Biochemist: The target is a DUF1292 domain-containing protein from Paenibacillaceae: MSSEDRAGTPERQSELRSRYGRQLALVSEDGSEEMYAIAAEYRLDGQVYAALQTSAMKKQDELAFFRVVPKEDGDFELDAVTDEDEWEAVAEAYDELLFSEEERS

The starting binder is a nanobody, numbered sequentially along its chain: ELQLVESGGGLVQAGGSLTVSCAASGFTSGIYISGWSRQAPGKERELVAGIFKDGGTYYADTVKGRFTISRDNAKNTLYLQMNSLKPEDTAMYYCARAERNEDRPSVARTYWGQGTQVTVSG

A model of the two together, with the target as the first chain:
Amino acid sequence: MSSEDRAGTPERQSELRSRYGRQLALVSEDGSEEMYAIAAEYRLDGQVYAALQTSAMKKQDELAFFRVVPKEDGDFELDAVTDEDEWEAVAEAYDELLFSEEERS
Amino acid sequence: ELQLVESGGGLVQAGGSLTVSCAASGFTSGIYISGWSRQAPGKERELVAGIFKDGGTYYADTVKGRFTISRDNAKNTLYLQMNSLKPEDTAMYYCARAERNEDRPSVARTYWGQGTQVTVSG
Repeated sequence: MSSEDRAGTPERQSELRSRYGRQLALVSEDGSEEMYAIAAEYRLDGQVYAALQTSAMKKQDELAFFRVVPKEDGDFELDAVTDEDEWEAVAEAYDELLFSEEERS
Repeated sequence: ELQLVESGGGLVQAGGSLTVSCAASGFTSGIYISGWSRQAPGKERELVAGIFKDGGTYYADTVKGRFTISRDNAKNTLYLQMNSLKPEDTAMYYCARAERNEDRPSVARTYWGQGTQVTVSG
């Protein structure tokens, strides 16, 4: 329990979408590539995150959360969010974005 | 397998109140986010309310001030108290739980119940 336990308000971002469009390829442990759609991209407490899903994940109502880390060559590194406390904050921020309907066009 | 079973739906007159419940049973990872959605005939399913692990809540604008989400962790049950009901609230109400996957820890999977019907007449 923590009285400052809630992370800040998530803010929509478009860094991945600007670089890659609506989808990007990630390389799995076995060297195979999988195409992930960008379901959301947002900043939370100074760190950019992305919610990504493959077509198979979408069919099973699954999302994966990644930390978006800029590289010096203008590309990005995506690190899976596996820490429990970080995962909770990131997942809650994603839900908050869904309820915070704002105009987009 | 995690199962979510909604109950408490029924017919109620406009201006009335109703509480729907969602009991969870089966395996769970212990890390999850819960909420309610609804679907009226001919419309897309829409988010209604959600509750964070820390107890923070959020609501769709169409239900703010009238609906209250809560949960009882000891009973593994999620509630939606609906007051000042309007005919527009008529819908099938679904509970949902997004759980963290233990084998792929970055992944959330959302589970849905089969729903409970709320019908508001008048």

Where do they meet?

Structural biologist: The binder's CDR3 loop pairs backbone to backbone with target residues Asp61, Leu63 and Phe65, and rests against target Trp87. CDR1, CDR2 and framework Leu47 cover a helical stretch of the target bearing acidic Glu88, Glu92 and Asp95 and hydrophobic Leu98 and Phe99. Every structure and ranking here comes from computation, not experiment.

Biochemist: What happens with glutamate 99 to leucine and serine 106 to valine in the binder?

Structural biologist: The mutant ranks about level with the start, which remains the running best. In CDR3, Leu99 makes no lasting contact, while Val106 keeps serine's backbone hydrogen bonds and adds packing against target Ala64 and Phe65. Its neighbours lose some packing, perhaps cancelling the gain.

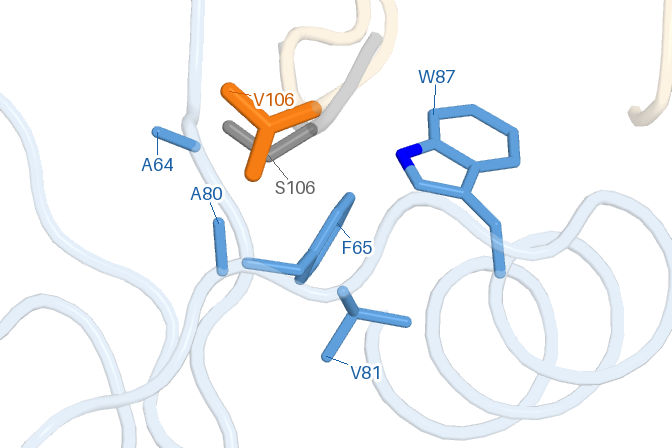
Serine 106 to valine, with the old side chain gray, the new one orange, and target residues including Ala64, Phe65 and Ala80 blue. These views use one predicted model apiece and draw its polar contacts as dashes; the description keeps to bonds found in a majority of the models.

Biochemist: And isoleucine 33 to phenylalanine with glycine 56 to arginine?

Structural biologist: That ranks higher and becomes the running best. In CDR1, Phe33 keeps contact with target Asp95 and trades Ala91 and Glu92 for aromatic Phe99. In CDR2, where glycine had no steady partner, Arg56 forms salt bridges with target Glu92 and Glu96, despite lying against target Arg6. Either aromatic packing or charge pairing could be responsible.

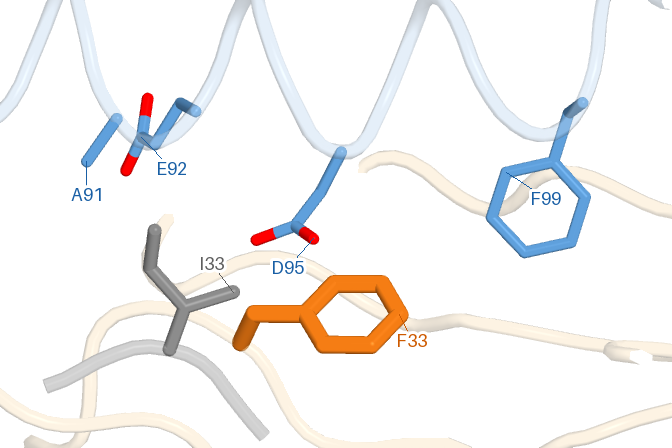
Isoleucine 33 to phenylalanine beside target Ala91, Glu92, Asp95 and Phe99.

Biochemist: Glycine 50 to valine and phenylalanine 52 to aspartate, both in CDR2?

Structural biologist: The pair ranks lower. Val50 gains packing on target Phe99, but the ring that covered target Glu92, Asp95 and Glu96 gives way to a negative charge beside Glu92. Repulsion is a plausible cause, and binder Arg56 and Tyr58 also lose their bonds to target Glu96.

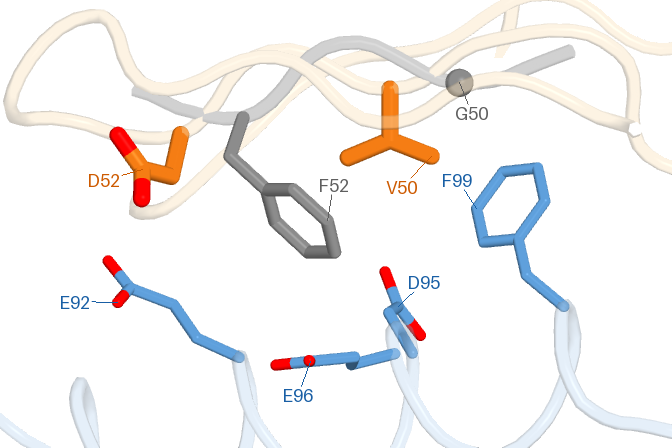
Phenylalanine 52 to aspartate and glycine 50 to valine, with target Glu92, Asp95, Glu96 and Phe99.

Biochemist: What about glycine 50 to asparagine with arginine 100 to threonine?

Structural biologist: It ranks far lower. In CDR3, Arg100 hydrogen-bonds to the backbone of target Thr82 and lies against Glu84 and Trp87, a reach threonine probably lacks. The mutant cannot be placed reliably, though, so its contacts are unknown.

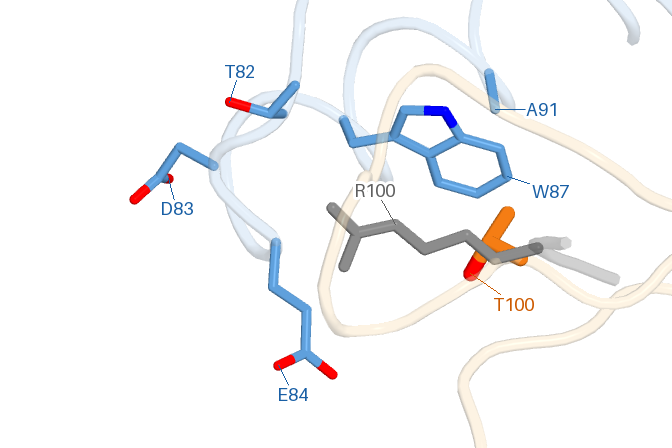
Arginine 100 to threonine, overlaid on the earlier design's pose, near target Thr82, Glu84 and Trp87.

Biochemist: Tyrosine 32 to tryptophan and threonine 110 to glycine?

Structural biologist: This falls far lower than the running best, which the contacts hardly explain. Trp32 keeps tyrosine's packing on target Trp87 and Ala91 and adds Asp95, while Gly110 retains the backbone bond to target Asp61. Binder Phe52 does slip off target Glu96, and glycine might loosen CDR3.

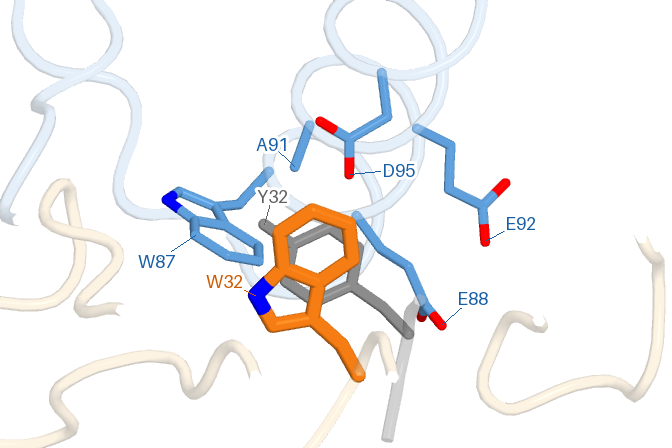
Tyrosine 32 to tryptophan beside target Trp87, Ala91 and Asp95.

Biochemist: How does alanine 108 to asparagine fare with threonine 110 to histidine?

Structural biologist: It ranks far lower. Both backbone bonds survive, Asn108 extends alanine's packing from target Trp87 to Leu63 and Phe65, and His110 hydrogen-bonds to target Asp95. Those gains don't explain the drop, although burying a polar amide may be costly.

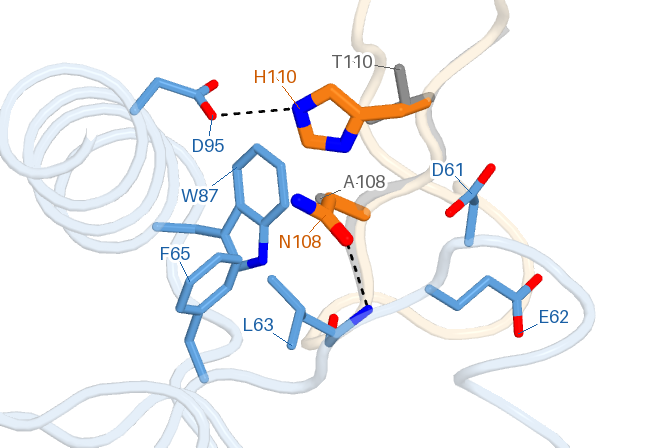
Alanine 108 to asparagine and threonine 110 to histidine, with target Asp61, Leu63, Trp87 and Asp95.

Biochemist: Tyrosine 32 to valine, plus arginine 109 to histidine?

Structural biologist: Far lower in rank, and with no trustworthy pose. In the running best, Tyr32 leans on target Trp87 and Ala91, and Arg109 on target Glu62. Shorter side chains may give up either support.

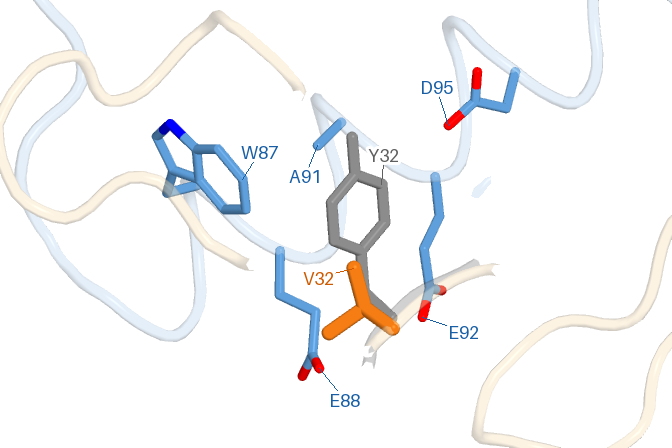
Tyrosine 32 to valine, overlaid on the earlier design's pose, near target Trp87 and Ala91.

Biochemist: And phenylalanine 52 to histidine with threonine 110 to histidine?

Structural biologist: That mutant ranks lower. His110 adds contacts with target Tyr94, Asp95 and Leu98, but His52 holds only target Glu92, and binder Arg56 and Tyr58 lose their bonds to target Glu96. The losses around CDR2 may outweigh the additions.

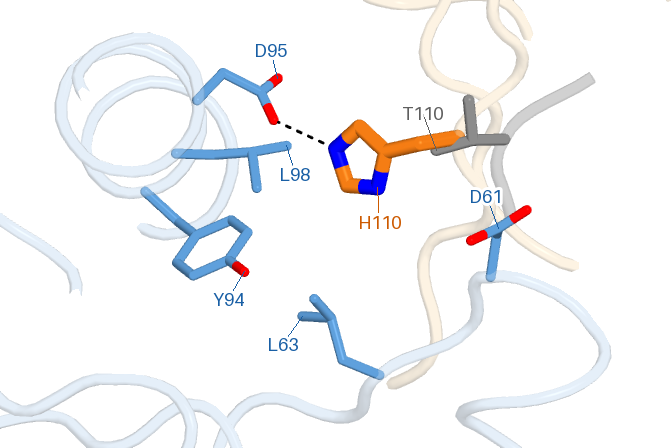
Threonine 110 to histidine among target Asp61, Tyr94, Asp95 and Leu98.

Biochemist: What of arginine 56 to leucine and tyrosine 59 to phenylalanine?

Structural biologist: The rank barely moves, so the running best stands. Either ring at 59 only grazes target Phe99. Leu56 gives up the salt bridges to target Glu92 and Glu96 but also removes a positive charge beside target Arg6, and those effects may offset each other.

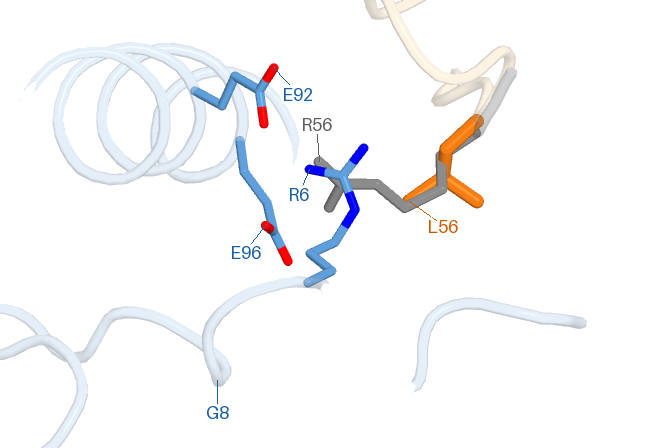
Arginine 56 to leucine near target Arg6, Glu92 and Glu96.

Biochemist: Alanine 98 to lysine with serine 106 to glycine, both in CDR3?

Structural biologist: This ranks higher, and both substitutions enter the running best. Ala98 had no steady contact, whereas Lys98 reaches target Asp95 and forms a salt bridge. Gly106 preserves the backbone bonds to target Phe65 and Trp87, though neighbouring Pro105 and Val107 lose contacts. The charge pair is an appealing explanation, but it isn't tested alone.

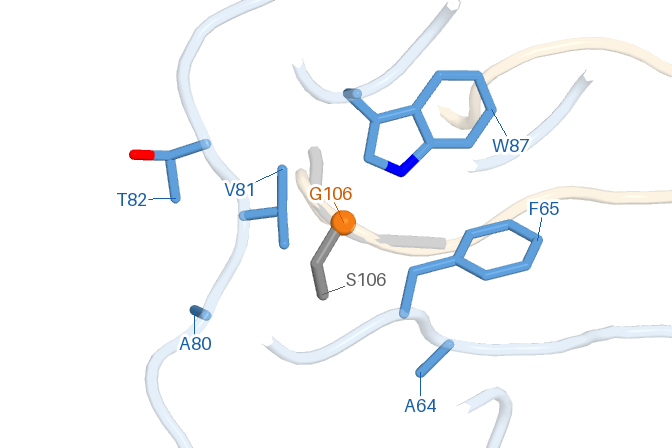
Serine 106 to glycine beside target Phe65, Ala80 and Trp87.

Biochemist: Lysine 53 to serine and arginine 109 to lysine?

Structural biologist: They rank about the same and aren't kept. In CDR2, Ser53 replaces a salt bridge to target Glu88 with a hydrogen bond. Lys109 stops packing on target Glu62 but still bonds to the backbone of target Gln60, so both may be adequate stand-ins.

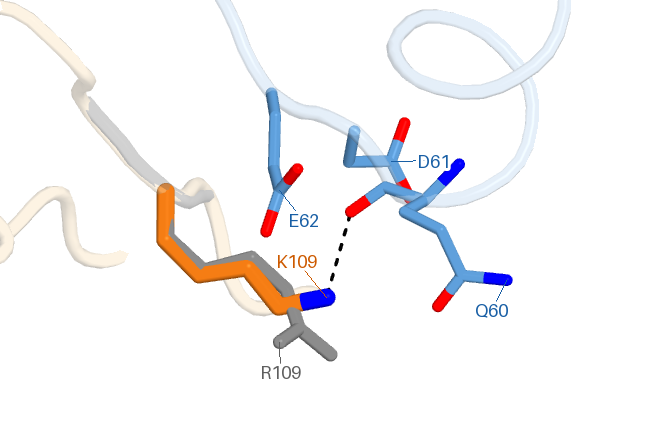
Arginine 109 to lysine with target Gln60, Asp61 and Glu62.

Biochemist: How about tyrosine 58 to phenylalanine with arginine 109 to glutamate?

Structural biologist: The mutant comes out lower. In CDR2, Phe58 sits against target Glu96 and Phe99 just as tyrosine does. Glu109 loses the bond to target Gln60 and brings a negative charge near target Glu62, which suggests repulsion.

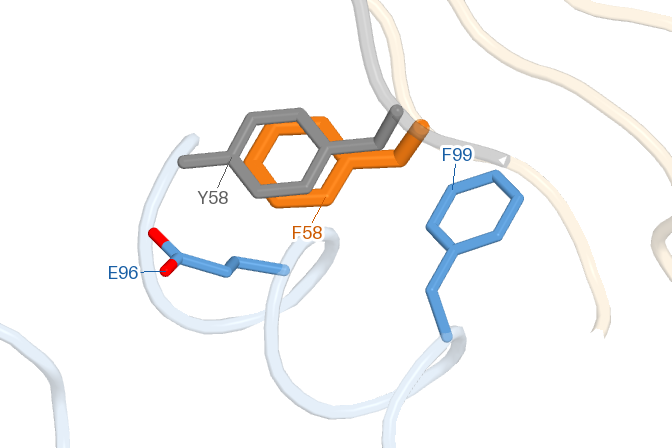
Tyrosine 58 to phenylalanine beside target Glu96 and Phe99.

Biochemist: Phenylalanine 52 to lysine and arginine 109 to glycine?

Structural biologist: Together they rank lower. Lys52 loses the ring's contact with target Asp95 and pairs with target Glu96, while binder Arg56 loses its salt bridges. Gly109 has no side chain to bond with target Gln60 or rest on Glu62. Either site could account for the decline.

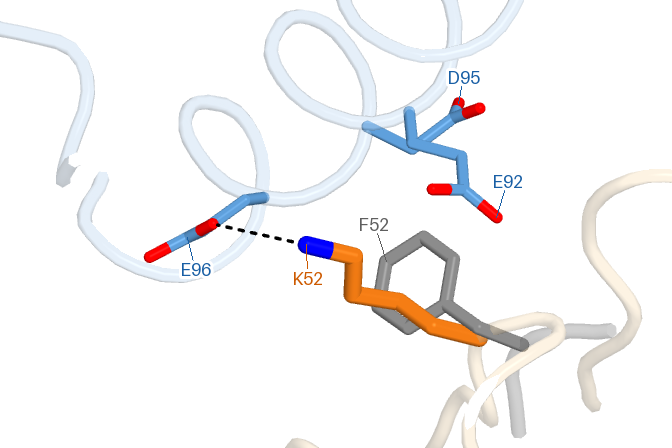
Phenylalanine 52 to lysine near target Glu92, Asp95 and Glu96.

Biochemist: And alanine 108 to tyrosine with arginine 109 to lysine?

Structural biologist: Roughly a tie, leaving the running best unchanged. Lys109 preserves arginine's contacts, and Tyr108 reaches beyond target Trp87 to Leu63, Phe65, Ala91 and Asp95. However, binder Gly106 loses its backbone bond to target Phe65, so accommodating the ring may cost what it gains.

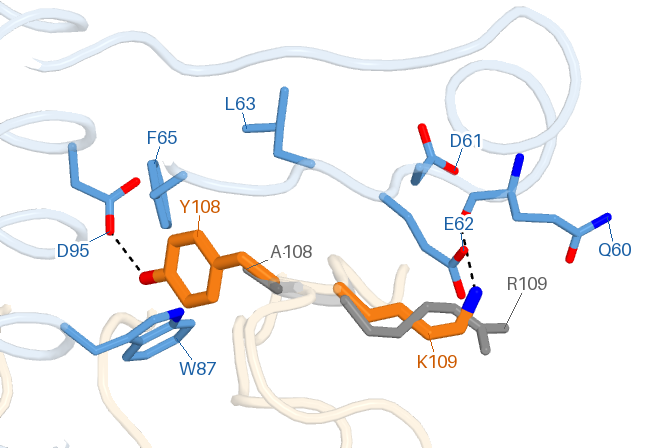
Alanine 108 to tyrosine and arginine 109 to lysine, with target Glu62, Phe65, Trp87 and Asp95.

Biochemist: What does phenylalanine 52 to lysine do alongside arginine 104 to tyrosine?

Structural biologist: It ranks about level, and neither is retained. Lys52 again pairs with target Glu96 as binder Arg56 loses its bridges. In CDR3, Tyr104 gives up a salt bridge to target Glu62. Since Lys52 is tolerated here, Gly109 looks the likelier cause of the earlier drop.

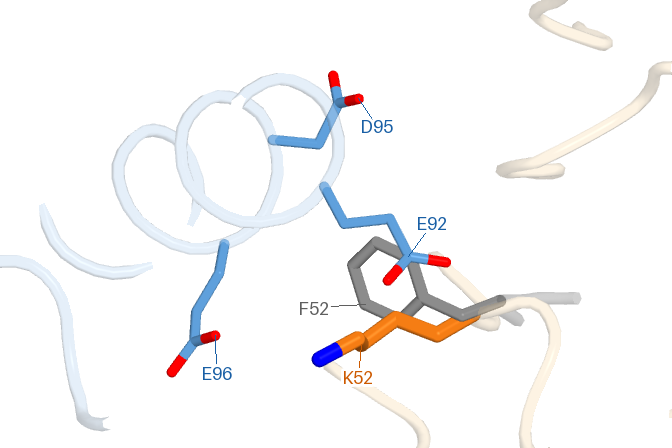
Phenylalanine 52 to lysine, shown with target Glu92, Asp95 and Glu96.

Biochemist: Arginine 56 to proline and arginine 104 to serine?

Structural biologist: The ranking is essentially unchanged, as is the running best. Neither new residue holds a contact, so the arginines' bridges to target Glu92, Glu96 and Glu62 disappear. They seem dispensable, perhaps because water competes well for those charges.

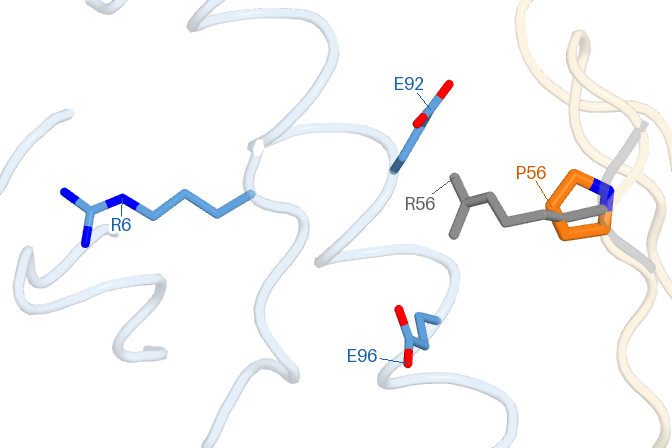
Arginine 56 to proline near target Arg6, Glu92 and Glu96.

Biochemist: Tyrosine 58 to asparagine with glycine 106 to serine?

Structural biologist: That ranks higher and takes over as the running best. Asn58 stays against target Phe99 and hydrogen-bonds to target Glu96, where tyrosine only packed in the previous running best. Restored Ser106 touches target Ala80, and binder Pro105 and Val107 recover contacts with target Trp87 and Ala64. The amide's polarity and a better-seated loop could both contribute.

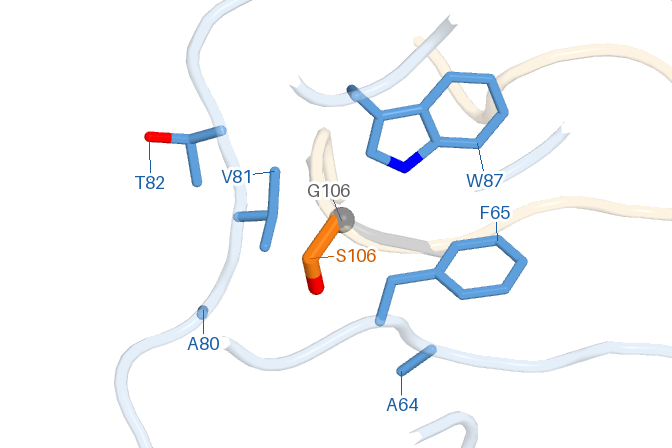
Glycine 106 to serine beside target Ala64, Phe65, Ala80 and Trp87.

Biochemist: What about tyrosine 32 to valine and phenylalanine 33 to lysine?

Structural biologist: The mutant ranks far lower. Val32 keeps target Trp87 but misses Ala91, while Lys33 gains a salt bridge to target Asp95 and leaves Phe99. Charge pairing apparently cannot replace the packing of these CDR1 rings.

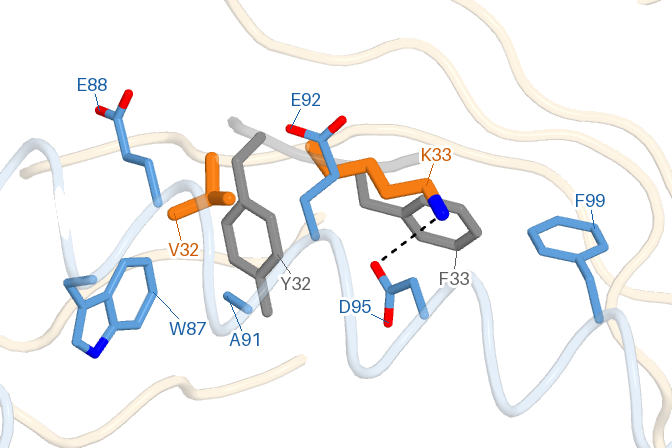
Tyrosine 32 to valine and phenylalanine 33 to lysine, with target Trp87, Ala91, Asp95 and Phe99.

Biochemist: And phenylalanine 52 to arginine with serine 106 to glutamine?

Structural biologist: It ranks lower than the running best. Arg52 forms salt bridges with target Glu92 and Glu96 but loses the ring's packing on Asp95 and Glu96. Gln106 keeps the backbone bonds without touching target Ala80. Lost packing at either position may matter more than the added bridges.

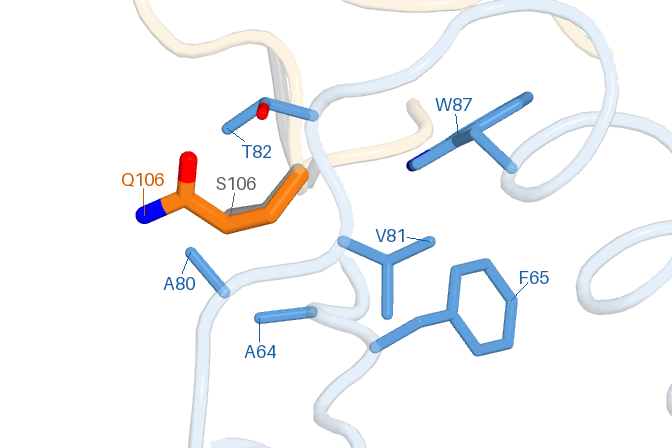
Serine 106 to glutamine near target Phe65, Ala80 and Trp87.

Biochemist: Which design ranks highest overall?

Structural biologist: The one carrying isoleucine 33 to phenylalanine, glycine 56 to arginine, tyrosine 58 to asparagine and alanine 98 to lysine. It ranks far higher than the start, with a confidently predicted interface: ELQLVESGGGLVQAGGSLTVSCAASGFTSGIYFSGWSRQAPGKERELVAGIFKDGRTNYADTVKGRFTISRDNAKNTLYLQMNSLKPEDTAMYYCARKERNEDRPSVARTYWGQGTQVTVSG

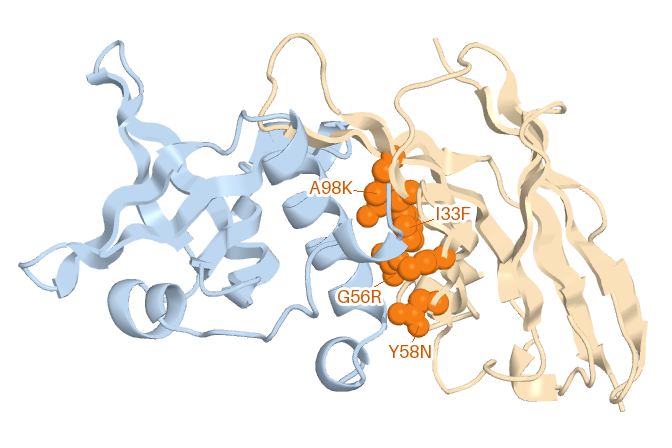
The whole final complex, with the target pale blue, the binder pale orange and side chains that differ from the start as orange spheres.

Biochemist: So what does this target want from a binder?

Structural biologist: The predictions favor a CDR3 whose residues 106, 108 and 110 pair with the target's backbone, with serine, alanine and threonine there in the best design. Around them, they favor Arg100 against target Trp87, arginine or lysine at 109 near target Glu62, and Lys98 facing target Asp95. Over the helical surface, they favor the binder's aromatic Tyr32, Phe33 and Phe52, with polar Asn58 beside target Glu96. Because the substitutions come in pairs, each preference is an inference.

They argue against acids at binder positions 52 and 109, stripping the CDR1 rings, shortening Arg100, and glycine or histidine at 110. Acidic as the site is, positive charge alone doesn't ensure stronger predicted binding: Arg56 and Arg104 appear replaceable, and no mutant that trades an aromatic ring for a salt bridge ranks higher.